Biochemist: The target is a TetR family transcriptional regulator from Cupriavidus.

Its sequence: MASPASNTATPSHRPPQRMTRRGEEKRALILSTAADMFLEHGYDGVSLDDIVKACGGSKTNVYSFFGGKDGLFVAVVERLCDRFLEKTEKGVDVSHCDAAQGLDKIAHSFLQSLLEERHLAFLRLIFAESRRFPALGKAWYTRGPAATCAYVAAFLGSQQAKGTRLSASPEVSARLFHGMVLASVLHRTLATGIRPDDSEIDALVRDAVAVIVPAIDAGAPSAVPRKR

The starting nanobody, numbered sequentially along the chain: QLQLQESGPGLVKPSETLSLTCTVSGGSTNTLTHYWGWIRQPPGKGLEWIGDILYNVRAYYNPSLENRVTISVDTSKNQFSLKLSSVTAADTAVYYCARARREGSYLVGFDVRGQGTLVTVSS

Predicted structure:
Amino acid sequence: MASPASNTATPSHRPPQRMTRRGEEKRALILSTAADMFLEHGYDGVSLDDIVKACGGSKTNVYSFFGGKDGLFVAVVERLCDRFLEKTEKGVDVSHCDAAQGLDKIAHSFLQSLLEERHLAFLRLIFAESRRFPALGKAWYTRGPAATCAYVAAFLGSQQAKGTRLSASPEVSARLFHGMVLASVLHRTLATGIRPDDSEIDALVRDAVAVIVPAIDAGAPSAVPRKR
Amino acid sequence: QLQLQESGPGLVKPSETLSLTCTVSGGSTNTLTHYWGWIRQPPGKGLEWIGDILYNVRAYYNPSLENRVTISVDTSKNQFSLKLSSVTAADTAVYYCARARREGSYLVGFDVRGQGTLVTVSS
Repeated sequence: MASPASNTATPSHRPPQRMTRRGEEKRALILSTAADMFLEHGYDGVSLDDIVKACGGSKTNVYSFFGGKDGLFVAVVERLCDRFLEKTEKGVDVSHCDAAQGLDKIAHSFLQSLLEERHLAFLRLIFAESRRFPALGKAWYTRGPAATCAYVAAFLGSQQAKGTRLSASPEVSARLFHGMVLASVLHRTLATGIRPDDSEIDALVRDAVAVIVPAIDAGAPSAVPRKR
Repeated sequence: QLQLQESGPGLVKPSETLSLTCTVSGGSTNTLTHYWGWIRQPPGKGLEWIGDILYNVRAYYNPSLENRVTISVDTSKNQFSLKLSSVTAADTAVYYCARARREGSYLVGFDVRGQGTLVTVSS
């Protein structure tokens, strides 16, 4: 945080919070290096010595930027969430979509990001460590599922304002949609290693969309994703 | 290209609420990754961060102001807003809306900023 001091001492010979460009680059390098190592070896499998040896930093840098290994670990989780959301958003342009089209694009982009091996490794790390590190679980939840649900809710709210009929309020519809898309794929893939193919993903998304945006001419939406 | 434009009253009476709106064009306020925020510059002083928000999910506020400040996003109008209650002469400043860059909870800086609007708190 830039210094909150609205007094005269803050701007001219600080804010101490403003790092040099080189300091920002060093912080980013430590963070990215640690992310790779934590994903591969878990929290206990990585030492600060390992990290600084790999990236050329120092333990002093880790303490000053992150407050130690635990602070670095939380920062890694936050970074990985940000990176995965960036990938999701990059694949989504709903500016000219109706509700069904937009949900379809959002779900496909979300699943494409979610099913990457690095993202699955991240989820395994989160669930393995979140009980020990509650701040980690909270960071993941607020940056991942909560943010994604809010994004979908805002999209659906705009569609409802244009007259689209939804099965429930935009907020409830977003939670249900997120759950339908995530649970049908994630539980099986994390538990068994079996990944859905494109046809299975297409069918899942189509069924979830039909539940949220019912079509009068299409018959009853499926309550369970269709199997292949 | 992304553009930000502040709007709101230039004069606010002491003890009232300062209310500003930022209109976003060339991009959407409904985003997974970008924070929408406010900074200000009091006369003769440096920039002061007020706060920023990722849509309606996650907000960060300057601790010195957090009891008086609210930032919100209206995605239907593609706008975000600032409300600062119980203003005094010390709140006189040029107010800028901006897009914040963060690495997790760490504020890196601002990559897009509006032109600024002067708000004077005076009787």

Structural biologist: Every structure and change in binding here comes from prediction, not measurement.

Biochemist: The first step is p.Ser105Asn, in the nanobody's CDR3. What happens?

Structural biologist: Computed binding is about the same. Either residue hydrogen-bonds to target Glu78 through its backbone, which may explain the tolerance. The pose shifts and binder Arg58 loses a hydrogen bond to target Thr142, at no evident cost. The starting design remains the running best.

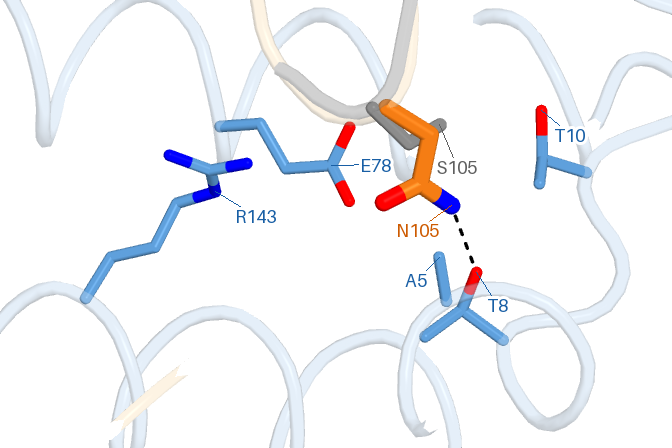
The p.Ser105Asn site, with the old side chain in gray, the new one in orange and target residues, including Glu78 and Arg143, in blue. Throughout, dashed lines are the polar contacts of just the one model drawn; only those that persist from model to model count as bonds in the text.

Biochemist: What about its neighbor, with p.Tyr106Asp?

Structural biologist: That ranks far worse, so tyrosine stays. Its ring lies against target Met19 and Arg27, and a short, charged aspartate probably cannot replace that surface. The variant has no reliable pose, so its own contacts are unknown.

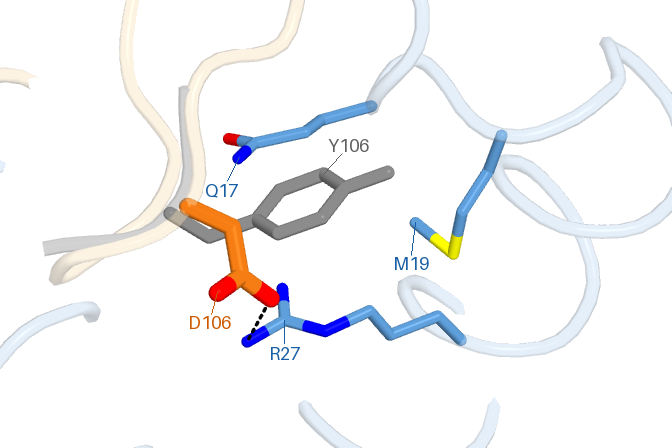
The p.Tyr106Asp site with target Gln17, Met19 and Arg27.

Biochemist: How does p.Asn30Leu fare in CDR1?

Structural biologist: It is expected to enhance affinity and becomes the running best. Asparagine hydrogen-bonds to the backbone of target Tyr151 and contacts that residue and Ala154. Leucine gives up the bond and sits against target Tyr151 and Phe155, an aromatic patch that plausibly prefers a nonpolar partner. The shifted pose also brings binder Val57 onto target Ala150.

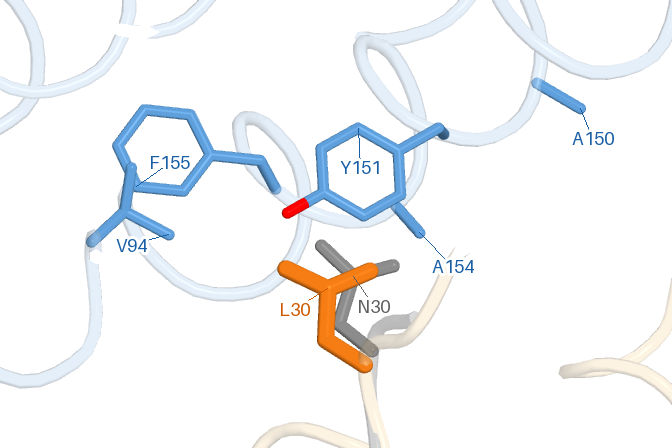
The p.Asn30Leu site with target Tyr151, Ala154 and Phe155.

Biochemist: With that leucine in place, what does p.Thr31Ser do?

Structural biologist: The ranking hardly moves, and threonine is retained. Both side chains offer a hydroxyl that hydrogen-bonds to target Glu89, so threonine's extra methyl group seems to add little.

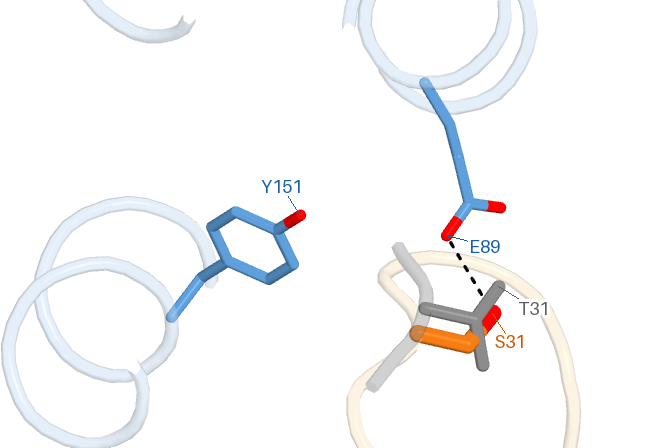
The p.Thr31Ser site with target Glu89 and Tyr151.

Biochemist: And p.Tyr55Trp, in CDR2?

Structural biologist: The calculation has no clear preference, so the running best is unchanged. Both rings rest on target Ala150, Tyr151 and Ala154. Tryptophan lacks tyrosine's hydrogen bonds to the target backbone at Ala147 and Tyr151, and binder Val57 leaves target Ala150. Either those interactions matter little or the larger ring compensates.

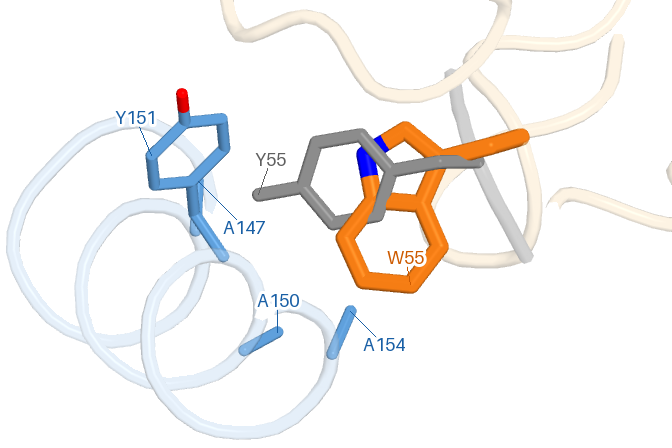
The p.Tyr55Trp site with target Ala147, Ala150, Tyr151 and Ala154.

Biochemist: Back in CDR1, what comes of p.Leu30Asp?

Structural biologist: Computed binding goes down sharply, and leucine is kept. The variant cannot be placed on the target with confidence. Leucine's partners are target Tyr151 and Phe155, and pressing a carboxylate against those rings would probably strip away its water without supplying a countercharge. That fits the order at this position: leucine, then asparagine, then aspartate.

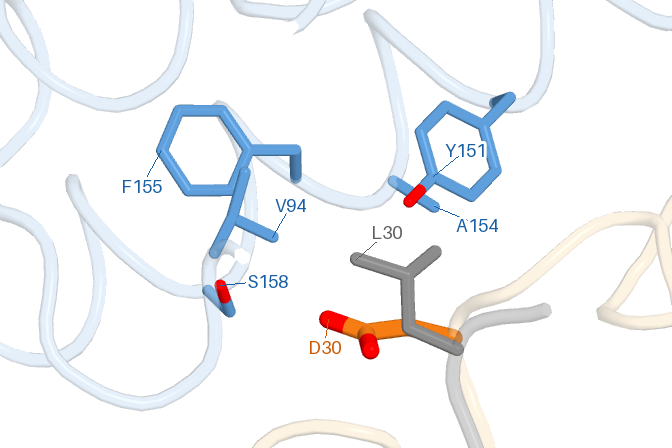
The p.Leu30Asp variant laid onto the earlier design's pose, with target Tyr151, Ala154 and Phe155.

Biochemist: How does the calculation treat p.Glu103Trp, in CDR3?

Structural biologist: It is disfavored and not carried forward. In the running best, glutamate forms salt bridges with target Arg27 and Arg79 and touches target Leu31. Tryptophan leans on target Glu24 instead. The likely cost is the lost charge pairing, which a neutral ring cannot supply.

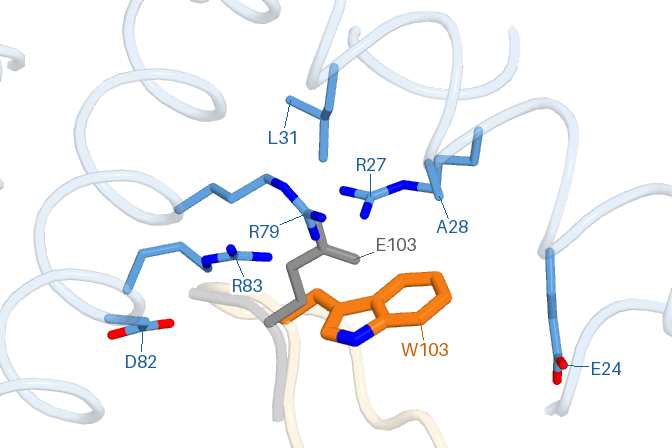
The p.Glu103Trp site with target Glu24, Arg27, Leu31 and Arg79.

Biochemist: And p.Glu103Asp at the same position?

Structural biologist: It ranks about level with the running best, which keeps glutamate. Aspartate preserves the salt bridges to target Arg27 and Arg79, although it comes near the like charge of target Asp82. Taken with the tryptophan result, this suggests that negative charge matters more here than exact length.

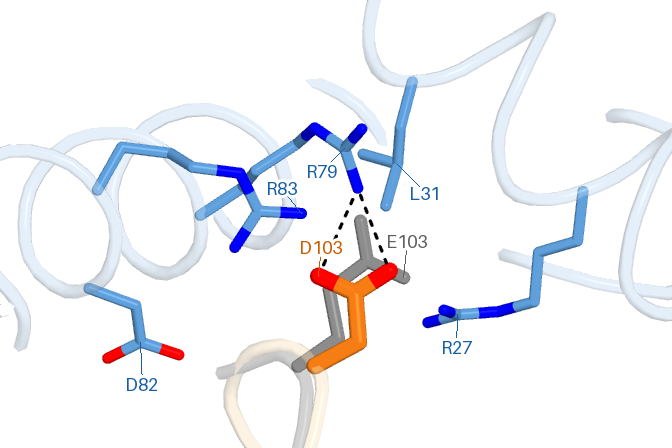
The p.Glu103Asp site with target Arg27, Arg79 and Asp82.

Biochemist: What is the effect of p.Thr33Asn, in CDR1?

Structural biologist: This mutation is expected to reduce affinity, so it is dropped. Threonine fits against target Leu85, Glu86 and Glu89, and hydrogen-bonds to Glu89. Asparagine instead contacts target Asp82 and bonds to its backbone. As the pose shifts, hydrogen bonds from binder Thr31 to target Glu89 and from binder Gly104 to target Arg143 also disappear. Threonine may therefore help seat the wider interface.

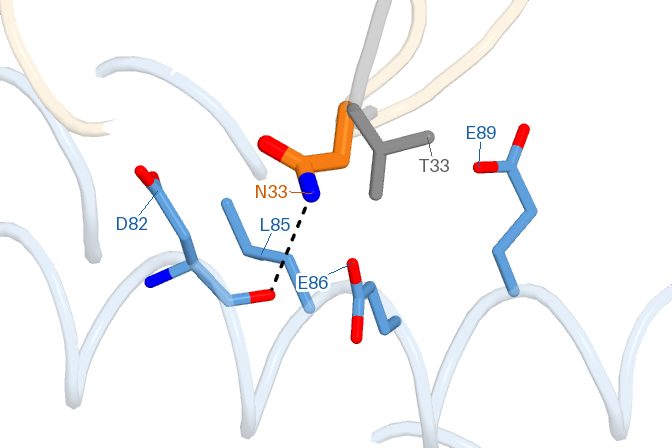
The p.Thr33Asn site with target Asp82, Leu85, Glu86 and Glu89.

Biochemist: How about p.Leu32Ile, in the same loop?

Structural biologist: It underperforms in silico, and leucine stays. Leucine reaches target Leu85, Thr88 and Glu89 on one helical stretch, and Thr148 and Tyr151 on another. Isoleucine keeps the backbone hydrogen bond to target Glu89 but loses both threonines. It is similarly hydrophobic, so branching closer to the backbone probably gives it the poorer fit.

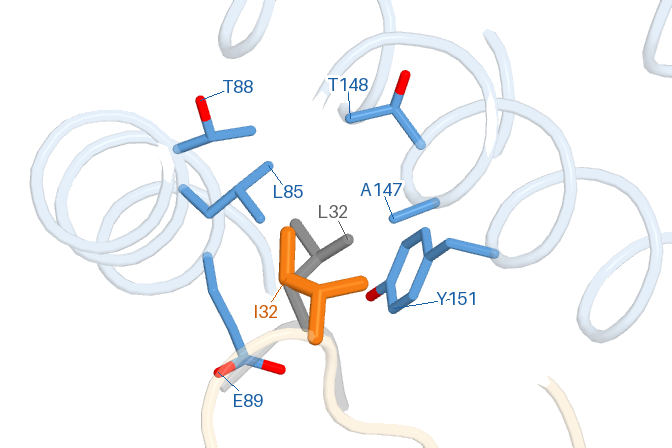
The p.Leu32Ile site with target Leu85, Thr88, Glu89, Thr148 and Tyr151.

Biochemist: What does p.Arg58Ile do in CDR2?

Structural biologist: Computed binding goes up substantially, making this the running best, with binder Leu30 retained. Arginine hydrogen-bonds to the backbone of target Thr142 but puts its positive charge beside target Arg143. Isoleucine contacts both residues without a charge, so relief of repulsion is a likely explanation. Elsewhere, binder Val57 moves from target Ala150 to Ala146, and the binder's framework Thr75 meets target Ala154.

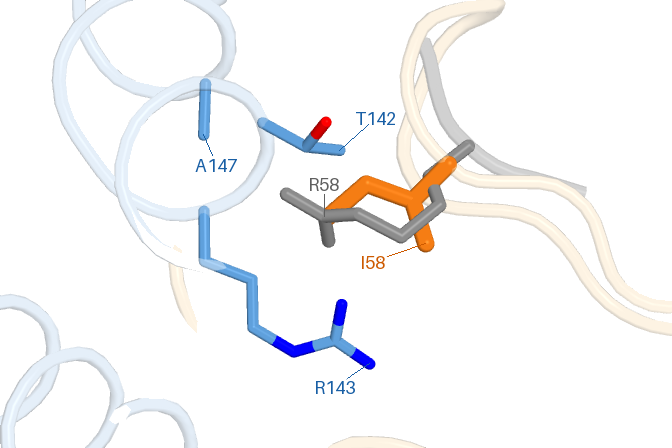
The p.Arg58Ile site with target Thr142, Arg143 and Ala147.

Biochemist: On that background, how does p.Tyr55Gln compare?

Structural biologist: It is favored by the calculation and joins the running best. Tyrosine lies against target Ala150, Tyr151 and Ala154, whereas glutamine only grazes the alanines, so its own contacts do not explain the gain. Binder Val57 does pick up target Ala147 and Ala150. Perhaps removing the ring lets the loop settle, which would also fit the lack of benefit from tryptophan.

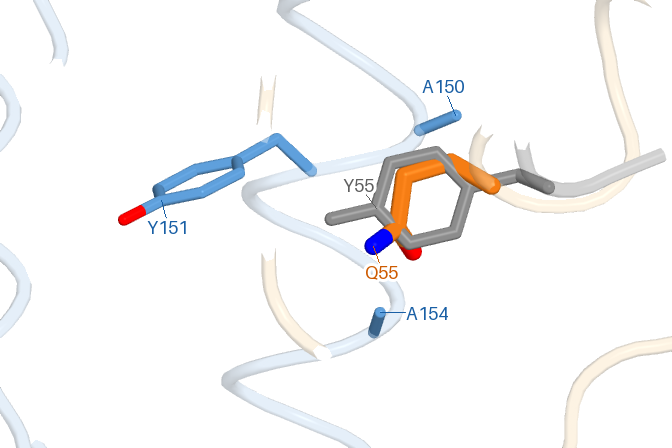
The p.Tyr55Gln site with target Ala150, Tyr151 and Ala154.

Biochemist: What happens with p.Thr31Val, in CDR1?

Structural biologist: Predicted affinity is essentially unchanged, and threonine remains. Valine has no hydroxyl to bond with target Glu89 and only brushes that residue and Tyr151. Binder Leu32 also loses touch with target Thr148. Since serine and valine are both tolerated, the hydrogen bond from this position appears dispensable.

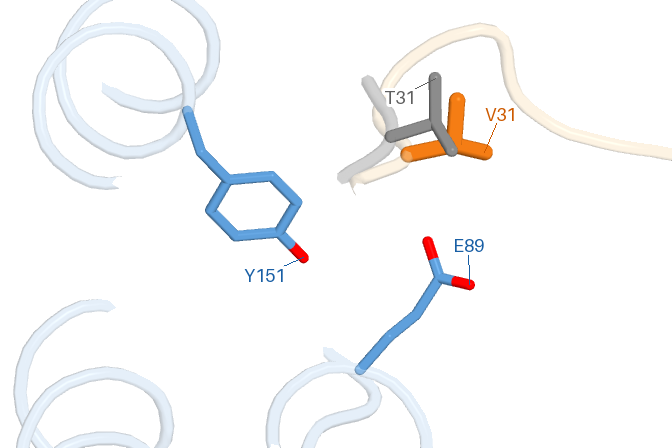
The p.Thr31Val site with target Glu89 and Tyr151.

Biochemist: And p.Tyr35Trp, also in CDR1?

Structural biologist: It is neither favored nor disfavored, so it is not adopted. Tyrosine hydrogen-bonds to target Arg143, while tryptophan rests against that residue. One kind of contact may be standing in for the other.

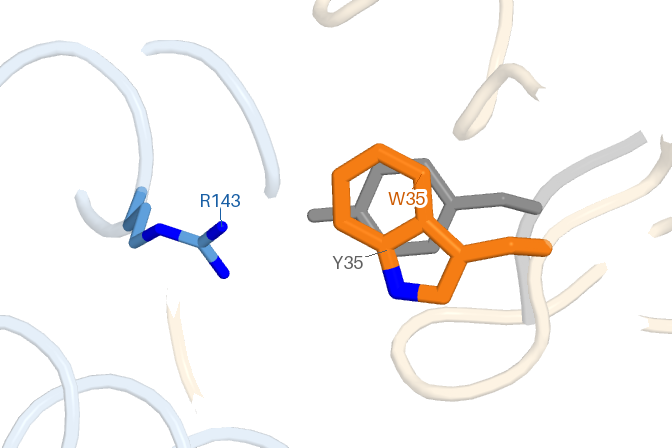
The p.Tyr35Trp site with target Arg143.

Biochemist: Where does p.Tyr60His, in CDR2, rank?

Structural biologist: About even with the running best, which keeps tyrosine. The hydrogen bond to target Arg143 gives way to a glancing contact. In the shifted pose, binder Ser105 bonds to that arginine and binder Leu107 meets target Pro16, possibly offsetting the loss.

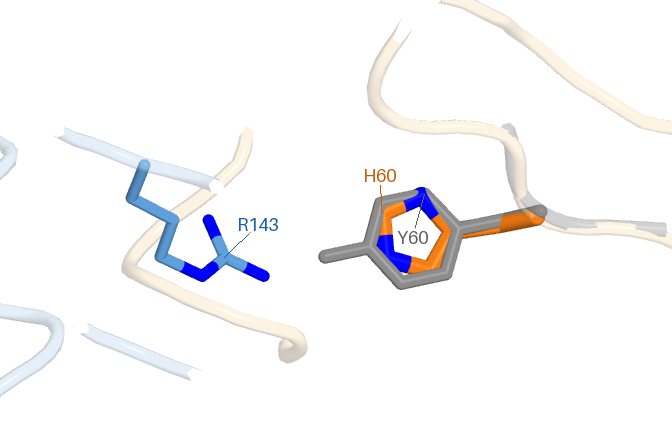
The p.Tyr60His site with target Arg143.

Biochemist: Which design is best overall?

Structural biologist: The one carrying p.Asn30Leu + p.Tyr55Gln + p.Arg58Ile. It ranks far better than the start, and its interface is predicted with confidence.

Its sequence: QLQLQESGPGLVKPSETLSLTCTVSGGSTLTLTHYWGWIRQPPGKGLEWIGDILQNVIAYYNPSLENRVTISVDTSKNQFSLKLSSVTAADTAVYYCARARREGSYLVGFDVRGQGTLVTVSS

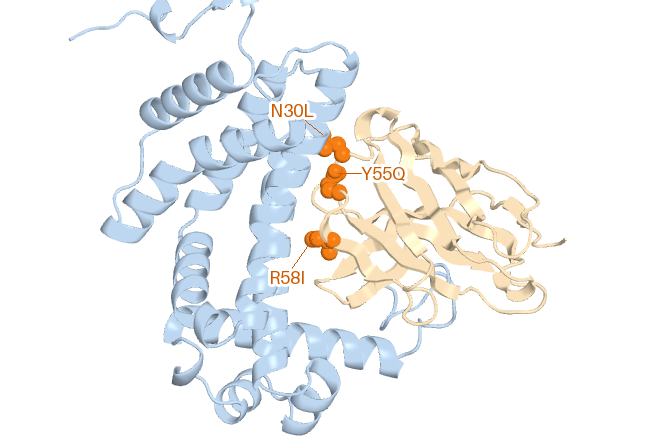
The whole final complex, with the target in pale blue, the binder in pale orange and the side chains from p.Asn30Leu + p.Tyr55Gln + p.Arg58Ile as orange spheres.

Biochemist: So what does this target want from a binder?

Structural biologist: The predictions favor a CDR1 fitted closely to the target's helices. That means nonpolar Leu30 against target Tyr151, Ala154 and Phe155, Leu32 reaching between target Leu85 and Tyr151, and Thr33 bonding to target Glu89.

In CDR2, they favor uncharged, hydrophobic Ile58 beside target Arg143, and glutamine over an aromatic ring at position 55, with binder Val57 covering target Ala146, Ala147 and Ala150.

In CDR3, they favor an acidic residue at 103 facing target Arg27, while the backbone of binder Gly104 bonds to target Asp82 and Arg143, and that of binder Ser105 to target Glu78. Binder Tyr106 is worth keeping, although it is not among the final pose's contacts. Binder positions 31, 35, 60 and 105 tolerate the substitutions tried.

The binder residues to avoid, by these predictions, are aspartate at 30 or 106 and arginine at 58 above all, followed by isoleucine at 32, asparagine at 33 and tryptophan at 103.